The target was the putative pre-16S rRNA nuclease from Anaplasmataceae, or possibly one domain of it.

Target sequence: MLCDSIESFFGALGADRRILGLDFGEKKFGLAVSDSTGTIAMPHSVYLRRNVRQDLGELNAILKREGICAAVVGLPLQLDGMEGEMCAVVRSFVQKLIKKSGVYVYLHDERFTTAMASRTTESLGLRRKASQKVDDKISAALILQQVLDMAKGRGII

Starting minibinder: RSLKELELESLANVYRSYQGGFRAKEAPRKKAGGEEREEIDRSLAAIQAMLDFLRDFYREVAQ

Predicted starting complex, target first:
């Protein structure tokens, strides 16, 4: 089920707080998983996308293997806060994932993570020819950790 | 408040969460052995990687 608020998302989880973090990319998914306490986001893996059917199958397998019933998915808002074409792609994929797995999903604004990645490359003095992108599983962990921190700050967890 | 100020506050909060996560695993690690300790060590390594990344990023933003 797609949850409209952090309150409804964590309310649906109950005591089981193992949560997937997903950095949705065109070519790769970055994956993170909350630790046993449900308070710390741990980088997990990077999945190289193939097609929507295989991608959904792999995510469902990870959810089952890790005992996960909930996911935080990055929503790639434009800088002005508006949704573009990529947000529609993410929303379409998430609806298919919910249908296949029954997972609860919260969509989180990922503009902070994008800004971090851009600033890190520039500030390290790396010219674009030699610069490395922020690791996708680190990005997924940041997306998930922000939601966990928001929930903690609101007293939900 | 500016975007930079909000980003610094969020960064500090995330960093403190990972520091707390690291500390919370110290006592369990001390008691654990074998596979349990190895799993905790993998978790600590992942947390340290996040702390290192966040520290480097903080140095850039704080300038």
């Amino acid at each position: 089920m797609l949850c409209d608020s952090i309150e409804s998302f964590f309310g649906a989880l109950g005591a089981d707080r193992r949560i997937l973090g997903l950095d949705f990319g065109e070519k790769k998914f970055g994956l993170a998983v909350s630790d046993s306490t449900g308070t710390i986001a741990m980088p997990h893996s990077v999945y190289l996308r193939r097609n929507v059917r295989q991608d959904l199958g792999e995510l469902n397998a990870i959810l089952k293997r890790e005992g996960i019933c909930a996911a935080v998915v990055g929503l790639p808002l434009q800088l002005d806060g508006m949704e573009g074409e990529m947000c529609a792609v993410v929303r379409s994929f998430v609806q298919k994932l919910i249908k296949k797995s029954g997972v609860y999903v919260y969509l989180h604004d990922e503009r902070f993570t994008t800004a971090m990645a851009s600033r890190t490359t520039e500030s390290l003095g790396l010219r674009r020819k030699a610069s490395q992108k922020v690791d996708d599983k680190i990005s997924a962990a940041l997306i998930l950790q922000q939601v966990l921190d928001m929930a903690k700050g609101r007293g939900i967890i | 408040r500016s975007l930079k100020e909000l980003e610094l506050e969020s960064l500090a909060n995330v960093y403190r969460s990972y520091q707390g996560g690291f500390r919370a695993k110290e006592a369990p690690r001390k008691k654990a052995g074998g596979e349990e300790r190895e799993e905790i060590d993998r978790s600590l390594a992942a947390i340290q990687a996040m702390l290192d990344f966040l520290r480097d990023f903080y140095r850039e933003v704080a300038q």

All structures and binding outcomes here were computed predictions, not measurements.

The first design combined Glu7Val, Ser43Phe and Ala46Phe, and the modelled interface deteriorated sharply against the starting binder, our template. Binder Glu7 had rested on target Phe112 and formed a salt bridge with target Arg119, which valine cannot make. Binder Ser43 and Ala46 had only grazed target Met42, so two new rings may have crowded that spot. The variant could not be placed reliably, and no single substitution could be blamed.

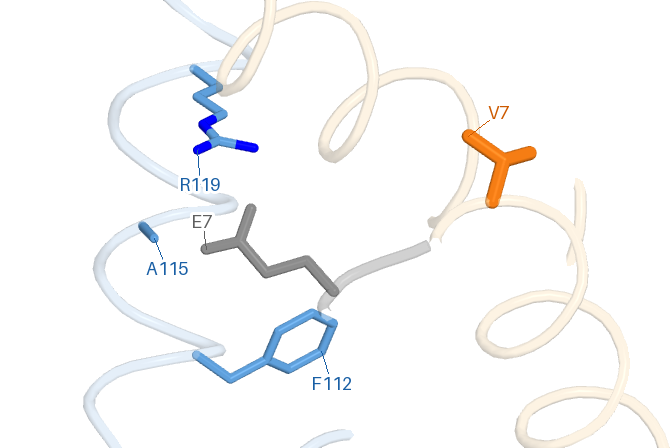
Glu7Val laid onto the template's pose near target Phe112, Ala115 and Arg119, with the old side chain gray, the new one orange and the target blue. These views use one predicted model apiece and draw its polar contacts as dashes; the description keeps to bonds found in a majority of the models.

Leu11Asp, Asn13Ile, Tyr18Glu and Gly21Ala together were expected to reduce affinity greatly. Binder Leu11 had lain against target Met116, while binder Tyr18 had covered target Ile40, Ala41 and Gln145 and hydrogen-bonded to the Ala41 backbone. No dependable pose emerged. Burying charge is costly, so putting acids at these two packing positions was a plausible cause.

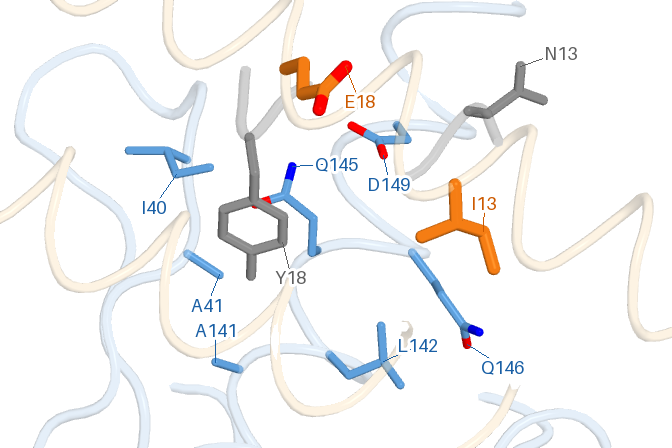
Tyr18Glu and Asn13Ile with target Ile40, Ala41, Gln145 and Asp149.

With Glu7Met, Asn13Glu, Lys25Phe and Ile47Trp, the design was far less likely to bind, by the model. It gave up the charges behind two salt bridges, from binder Glu7 to target Arg119 and from binder Lys25 to target Asp35. It also put a bulky indole where binder Ile47 had met target Ile40 and Met42. Its position on the target was too uncertain to reveal new contacts.

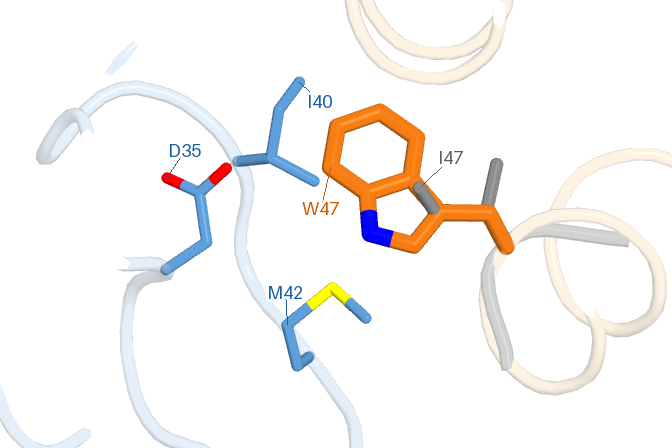
Ile47Trp laid onto the template's pose beside target Asp35, Ile40 and Met42.

Ile47Phe alone was expected to hurt badly. The ring touched target Ile40 and Met42, just as isoleucine had, yet the salt bridges from binder Glu7 and Lys25 both disappeared. Perhaps the larger side chain changed how the helices sat on the target. Being hydrophobic was evidently not enough here.

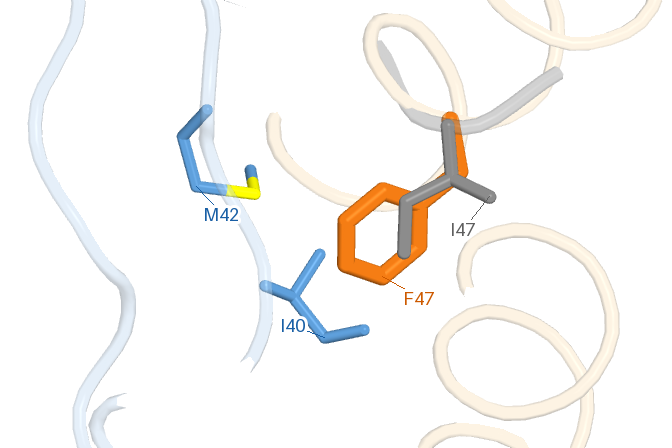
Ile47Phe beside target Ile40 and Met42.

Next came Glu7Arg, Met50Glu and Glu60Asp, and the modelled interface deteriorated severely, leaving no credible pose. Binder Met50, on the second helix, had occupied a nonpolar patch formed by target Pro43, Ile138, Ala141 and Leu142, an unlikely home for a carboxylate. Arginine at binder position 7 may also have repelled target Arg119.

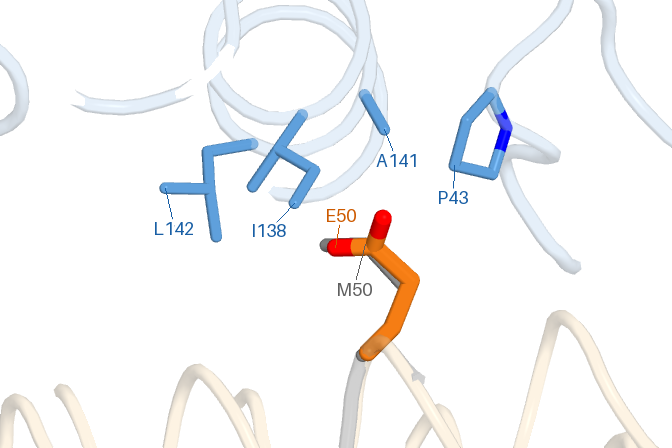
Met50Glu laid onto the template's pose among target Pro43, Ile138, Ala141 and Leu142.

Val14Leu, on the first helix, was expected to enhance affinity. Valine had leaned on target Gln145; leucine kept that contact and also reached target Phe112, suggesting that the longer side chain filled the space better. Binder Tyr18 and Glu60 gained hydrogen bonds to target Gln145 and Ser123, respectively, although binder Glu7 slipped off Phe112. This design became the template.

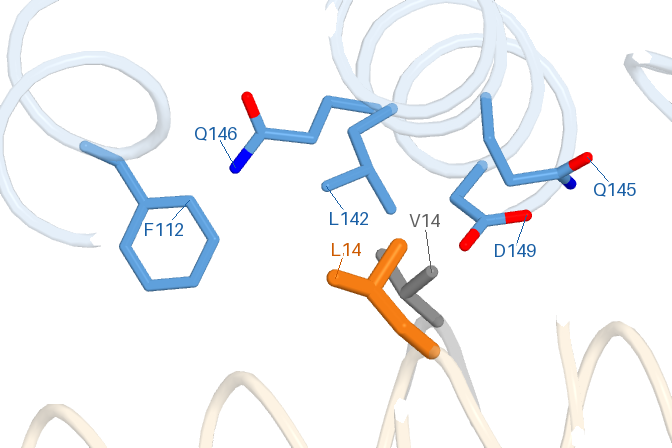
Val14Leu with target Phe112, Leu142, Gln145 and Gln146.

Adding Glu7Asp, Ser10Gln, Tyr18Asn and Ile47Trp made binding much less likely, by the model, and no trustworthy pose remained. Asparagine was probably too short to replace binder Tyr18, which had touched target Ile40 and hydrogen-bonded to target Ala41 and Gln145. Tryptophan at binder position 47 was another suspect, given the phenylalanine result.

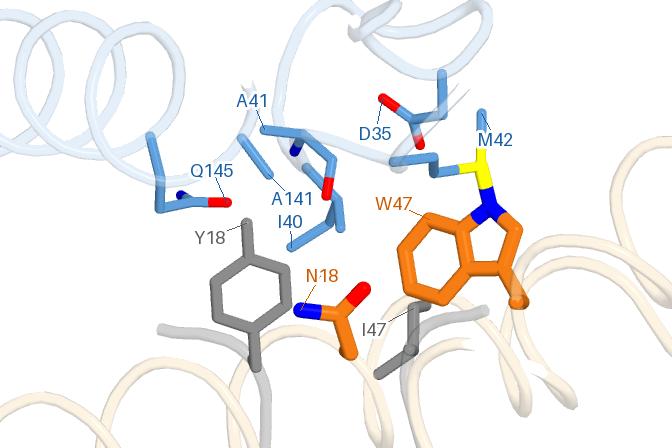
Tyr18Asn and Ile47Trp with target Ile40, Ala41, Met42 and Gln145.

With Leu6Met, Glu7Tyr and Met50Val, the modelled interface improved. Binder position 6, previously without a steady partner, now met target Phe112. Binder Tyr7 traded the salt bridge for a hydrogen bond to the backbone of target Arg111 and packing against target Phe112, Ala117 and Leu124. Binder Val50 kept only target Pro43 from methionine's patch. The pose shifted too, bringing binder Leu3 onto Phe112 and moving binder Leu14 from Phe112 to target Leu142. Better coverage around Phe112 may have outweighed the losses, but the substitutions were not separated. All three entered the template.

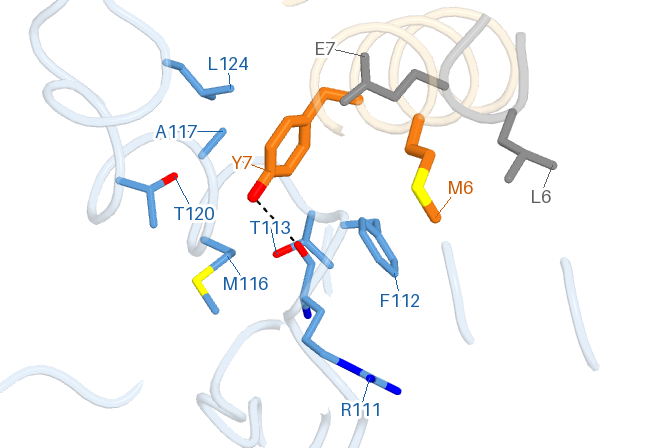
Glu7Tyr and Leu6Met with target Arg111, Phe112, Ala117 and Leu124.

A design carrying Met6Phe, Asn13Asp, Gly21Tyr and Leu54Ile was expected to hurt greatly. Binder positions 6 and 54 kept their respective target partners, Phe112 and Leu142. Binder Tyr21 settled on target Ile40, which glycine had hardly reached, while binder Ile47 lost it, so the ring may have displaced useful packing. Binder Asp13 also put an acid where asparagine had brushed target Asp149, a possible repulsion.

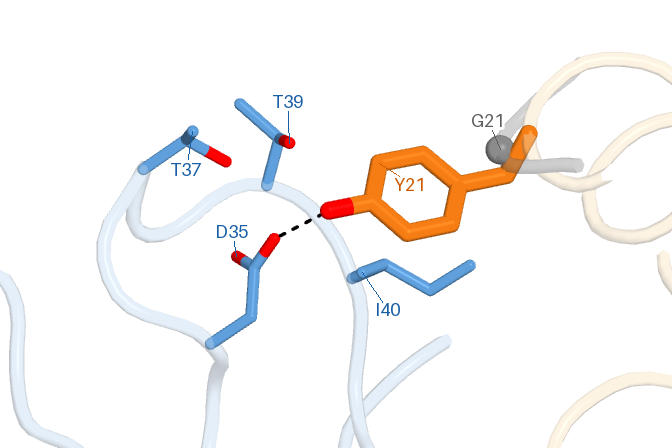
Gly21Tyr near target Asp35, Thr37, Thr39 and Ile40.

Lys25Tyr, Phe53Val and Phe57Gln left predicted affinity about the same. Binder Tyr25 replaced the salt bridge to target Asp35 with a hydrogen bond. Binder Val53 kept target Ile138 but exchanged target Thr114 and Leu142 for Val134, which binder Gln57 also touched. New contacts, including binder Val50 with Ile138, may have offset the missing rings. The template stayed as it was.

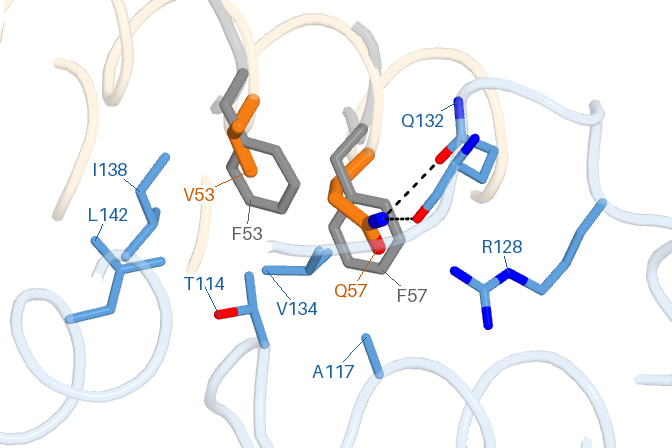
Phe57Gln and Phe53Val with target Thr114, Val134, Ile138 and Leu142.

By itself, Phe57Gln was expected neither to help nor to hurt, and it was not adopted. Phenylalanine had covered target Thr114, Ala117 and Leu126, whereas glutamine merely skimmed target Ala117 and Thr121. Binder Lys4 and Tyr7 picked up packing elsewhere. Despite its contacts, the ring appeared dispensable.

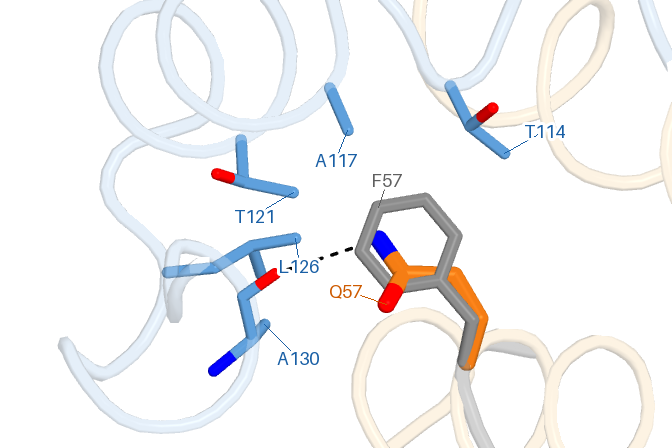
Phe57Gln near target Thr114, Ala117, Thr121 and Leu126.

The combination of Tyr7Trp, Leu11His and Phe57Ser was expected to reduce affinity. Binder Trp7 preserved tyrosine's hydrogen bond to target Arg111 and its contact with target Phe112. Binder His11 pressed on target Thr114, which binder Ser57 scarcely reached. Binder Ile47 and Val61 lost target Ile40 and Leu126, respectively, which may have mattered, though the contacts singled out no substitution.

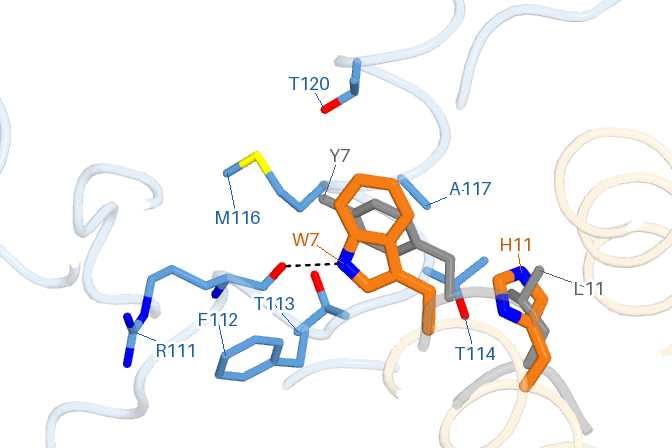
Tyr7Trp and Leu11His with target Arg111, Phe112, Thr114 and Thr120.

Lys25Tyr, Pro28Arg, Phe53Val and Phe57Gln gave a design more likely to bind, by the model, and it became the template. As before, binder Tyr25 hydrogen-bonded to target Asp35, and binder Val53 sat against target Val134 and Ile138. Binder Gln57 now met target Thr114. Only Pro28Arg distinguished this design from the earlier neutral trio, yet neither residue at that position steadily touched the target, so its contacts offered no explanation. Proline disrupts helical hydrogen bonding, and removing it may have steadied the first helix.

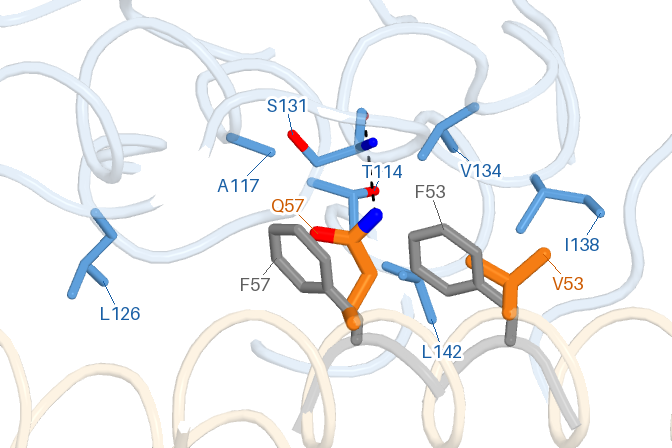
Phe57Gln and Phe53Val with target Thr114, Leu126, Val134 and Ile138.

After Asn13Leu, the modelled interface was essentially unchanged. Both side chains only brushed target Asp149, so leucine presumably found little to bury. The template kept asparagine.

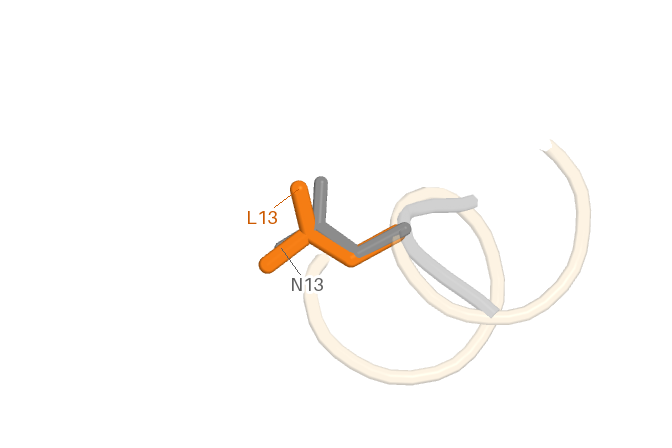
Asn13Leu, with no target residue close enough to be drawn.

Val50Asn was expected to reduce affinity drastically. Valine had nestled against target Pro43 and Ile138, and with asparagine the binder had no reliable placement. Since the two side chains are similar in size, polarity was the likely problem: an amide would shed water without finding hydrogen-bond partners. That reading also fitted the earlier design containing Met50Glu.

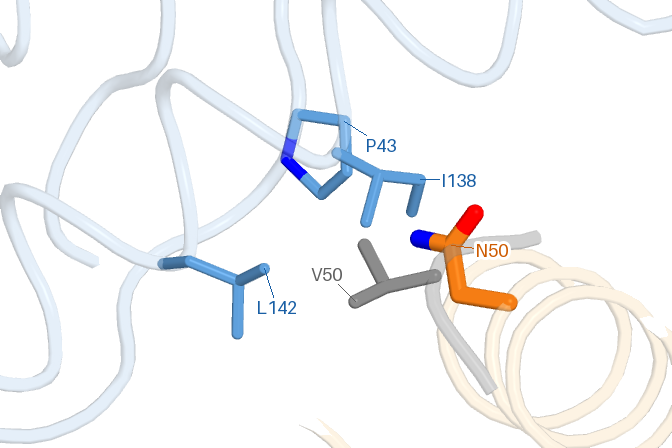
Val50Asn beside target Pro43, Ile138 and Leu142.

With Ser17Tyr, Ala49Met and Gln57Val, the modelled interface deteriorated greatly. Binder Ser17 had hydrogen-bonded to target Asp149; tyrosine lay against that residue and bonded instead to the backbone of target Thr39. Binder Met49 reached target Ile138 while binder Val50 lost it, and binder position 57 kept target Thr114. The larger side chains may have displaced better interactions than they made.

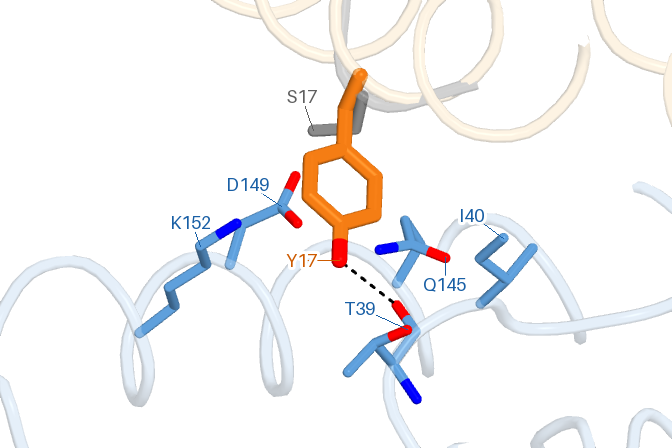
Ser17Tyr with target Thr39, Ile40, Gln145 and Asp149.

The best design overall therefore carried Leu6Met, Glu7Tyr, Val14Leu, Lys25Tyr, Pro28Arg, Met50Val, Phe53Val and Phe57Gln. Its interface was confidently predicted, and by the model it was far more likely to bind than the start.

Final sequence: RSLKEMYLESLANLYRSYQGGFRAYEARRKKAGGEEREEIDRSLAAIQAVLDVLRDQYREVAQ

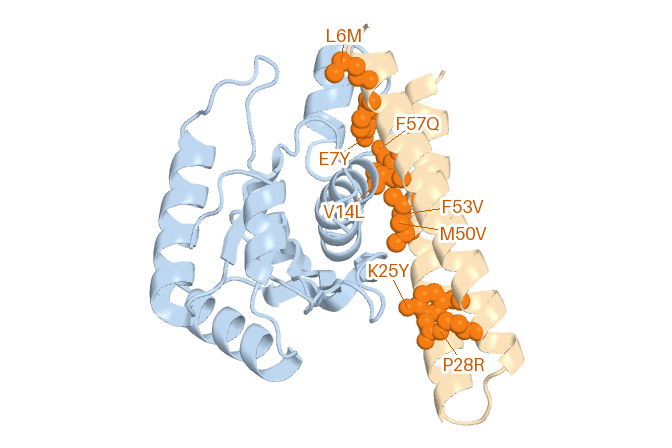
The whole final complex, with the target pale blue, the binder pale orange and side chains that differ from the start as orange spheres.

On the binder's first helix, the predictions favored nonpolar and aromatic side chains around target Phe112, supplied by Leu3, Met6 and Tyr7, and leucine at position 14 against target Leu142 and Gln145. They favored keeping binder Ser17 bonded to target Asp149, and binder Tyr18 both packed on target Ile40 and bonded to the target backbone. Either lysine or tyrosine at binder position 25 could engage target Asp35, and arginine was preferred to proline at 28 in the one background tested.

On the second helix, the predictions favored aliphatic side chains: binder Ile47 against target Met42, Val50 and Val53 around target Ile138, and Leu54 against target Leu142. Binder position 57 tolerated glutamine. The clearest things to avoid were an aromatic ring at 47 and a polar side chain at 50. Replacing Tyr18, or adding bulk at binder positions 17, 21, 43, 46 or 49, also looked unfavorable, though only in designs that changed several residues at once.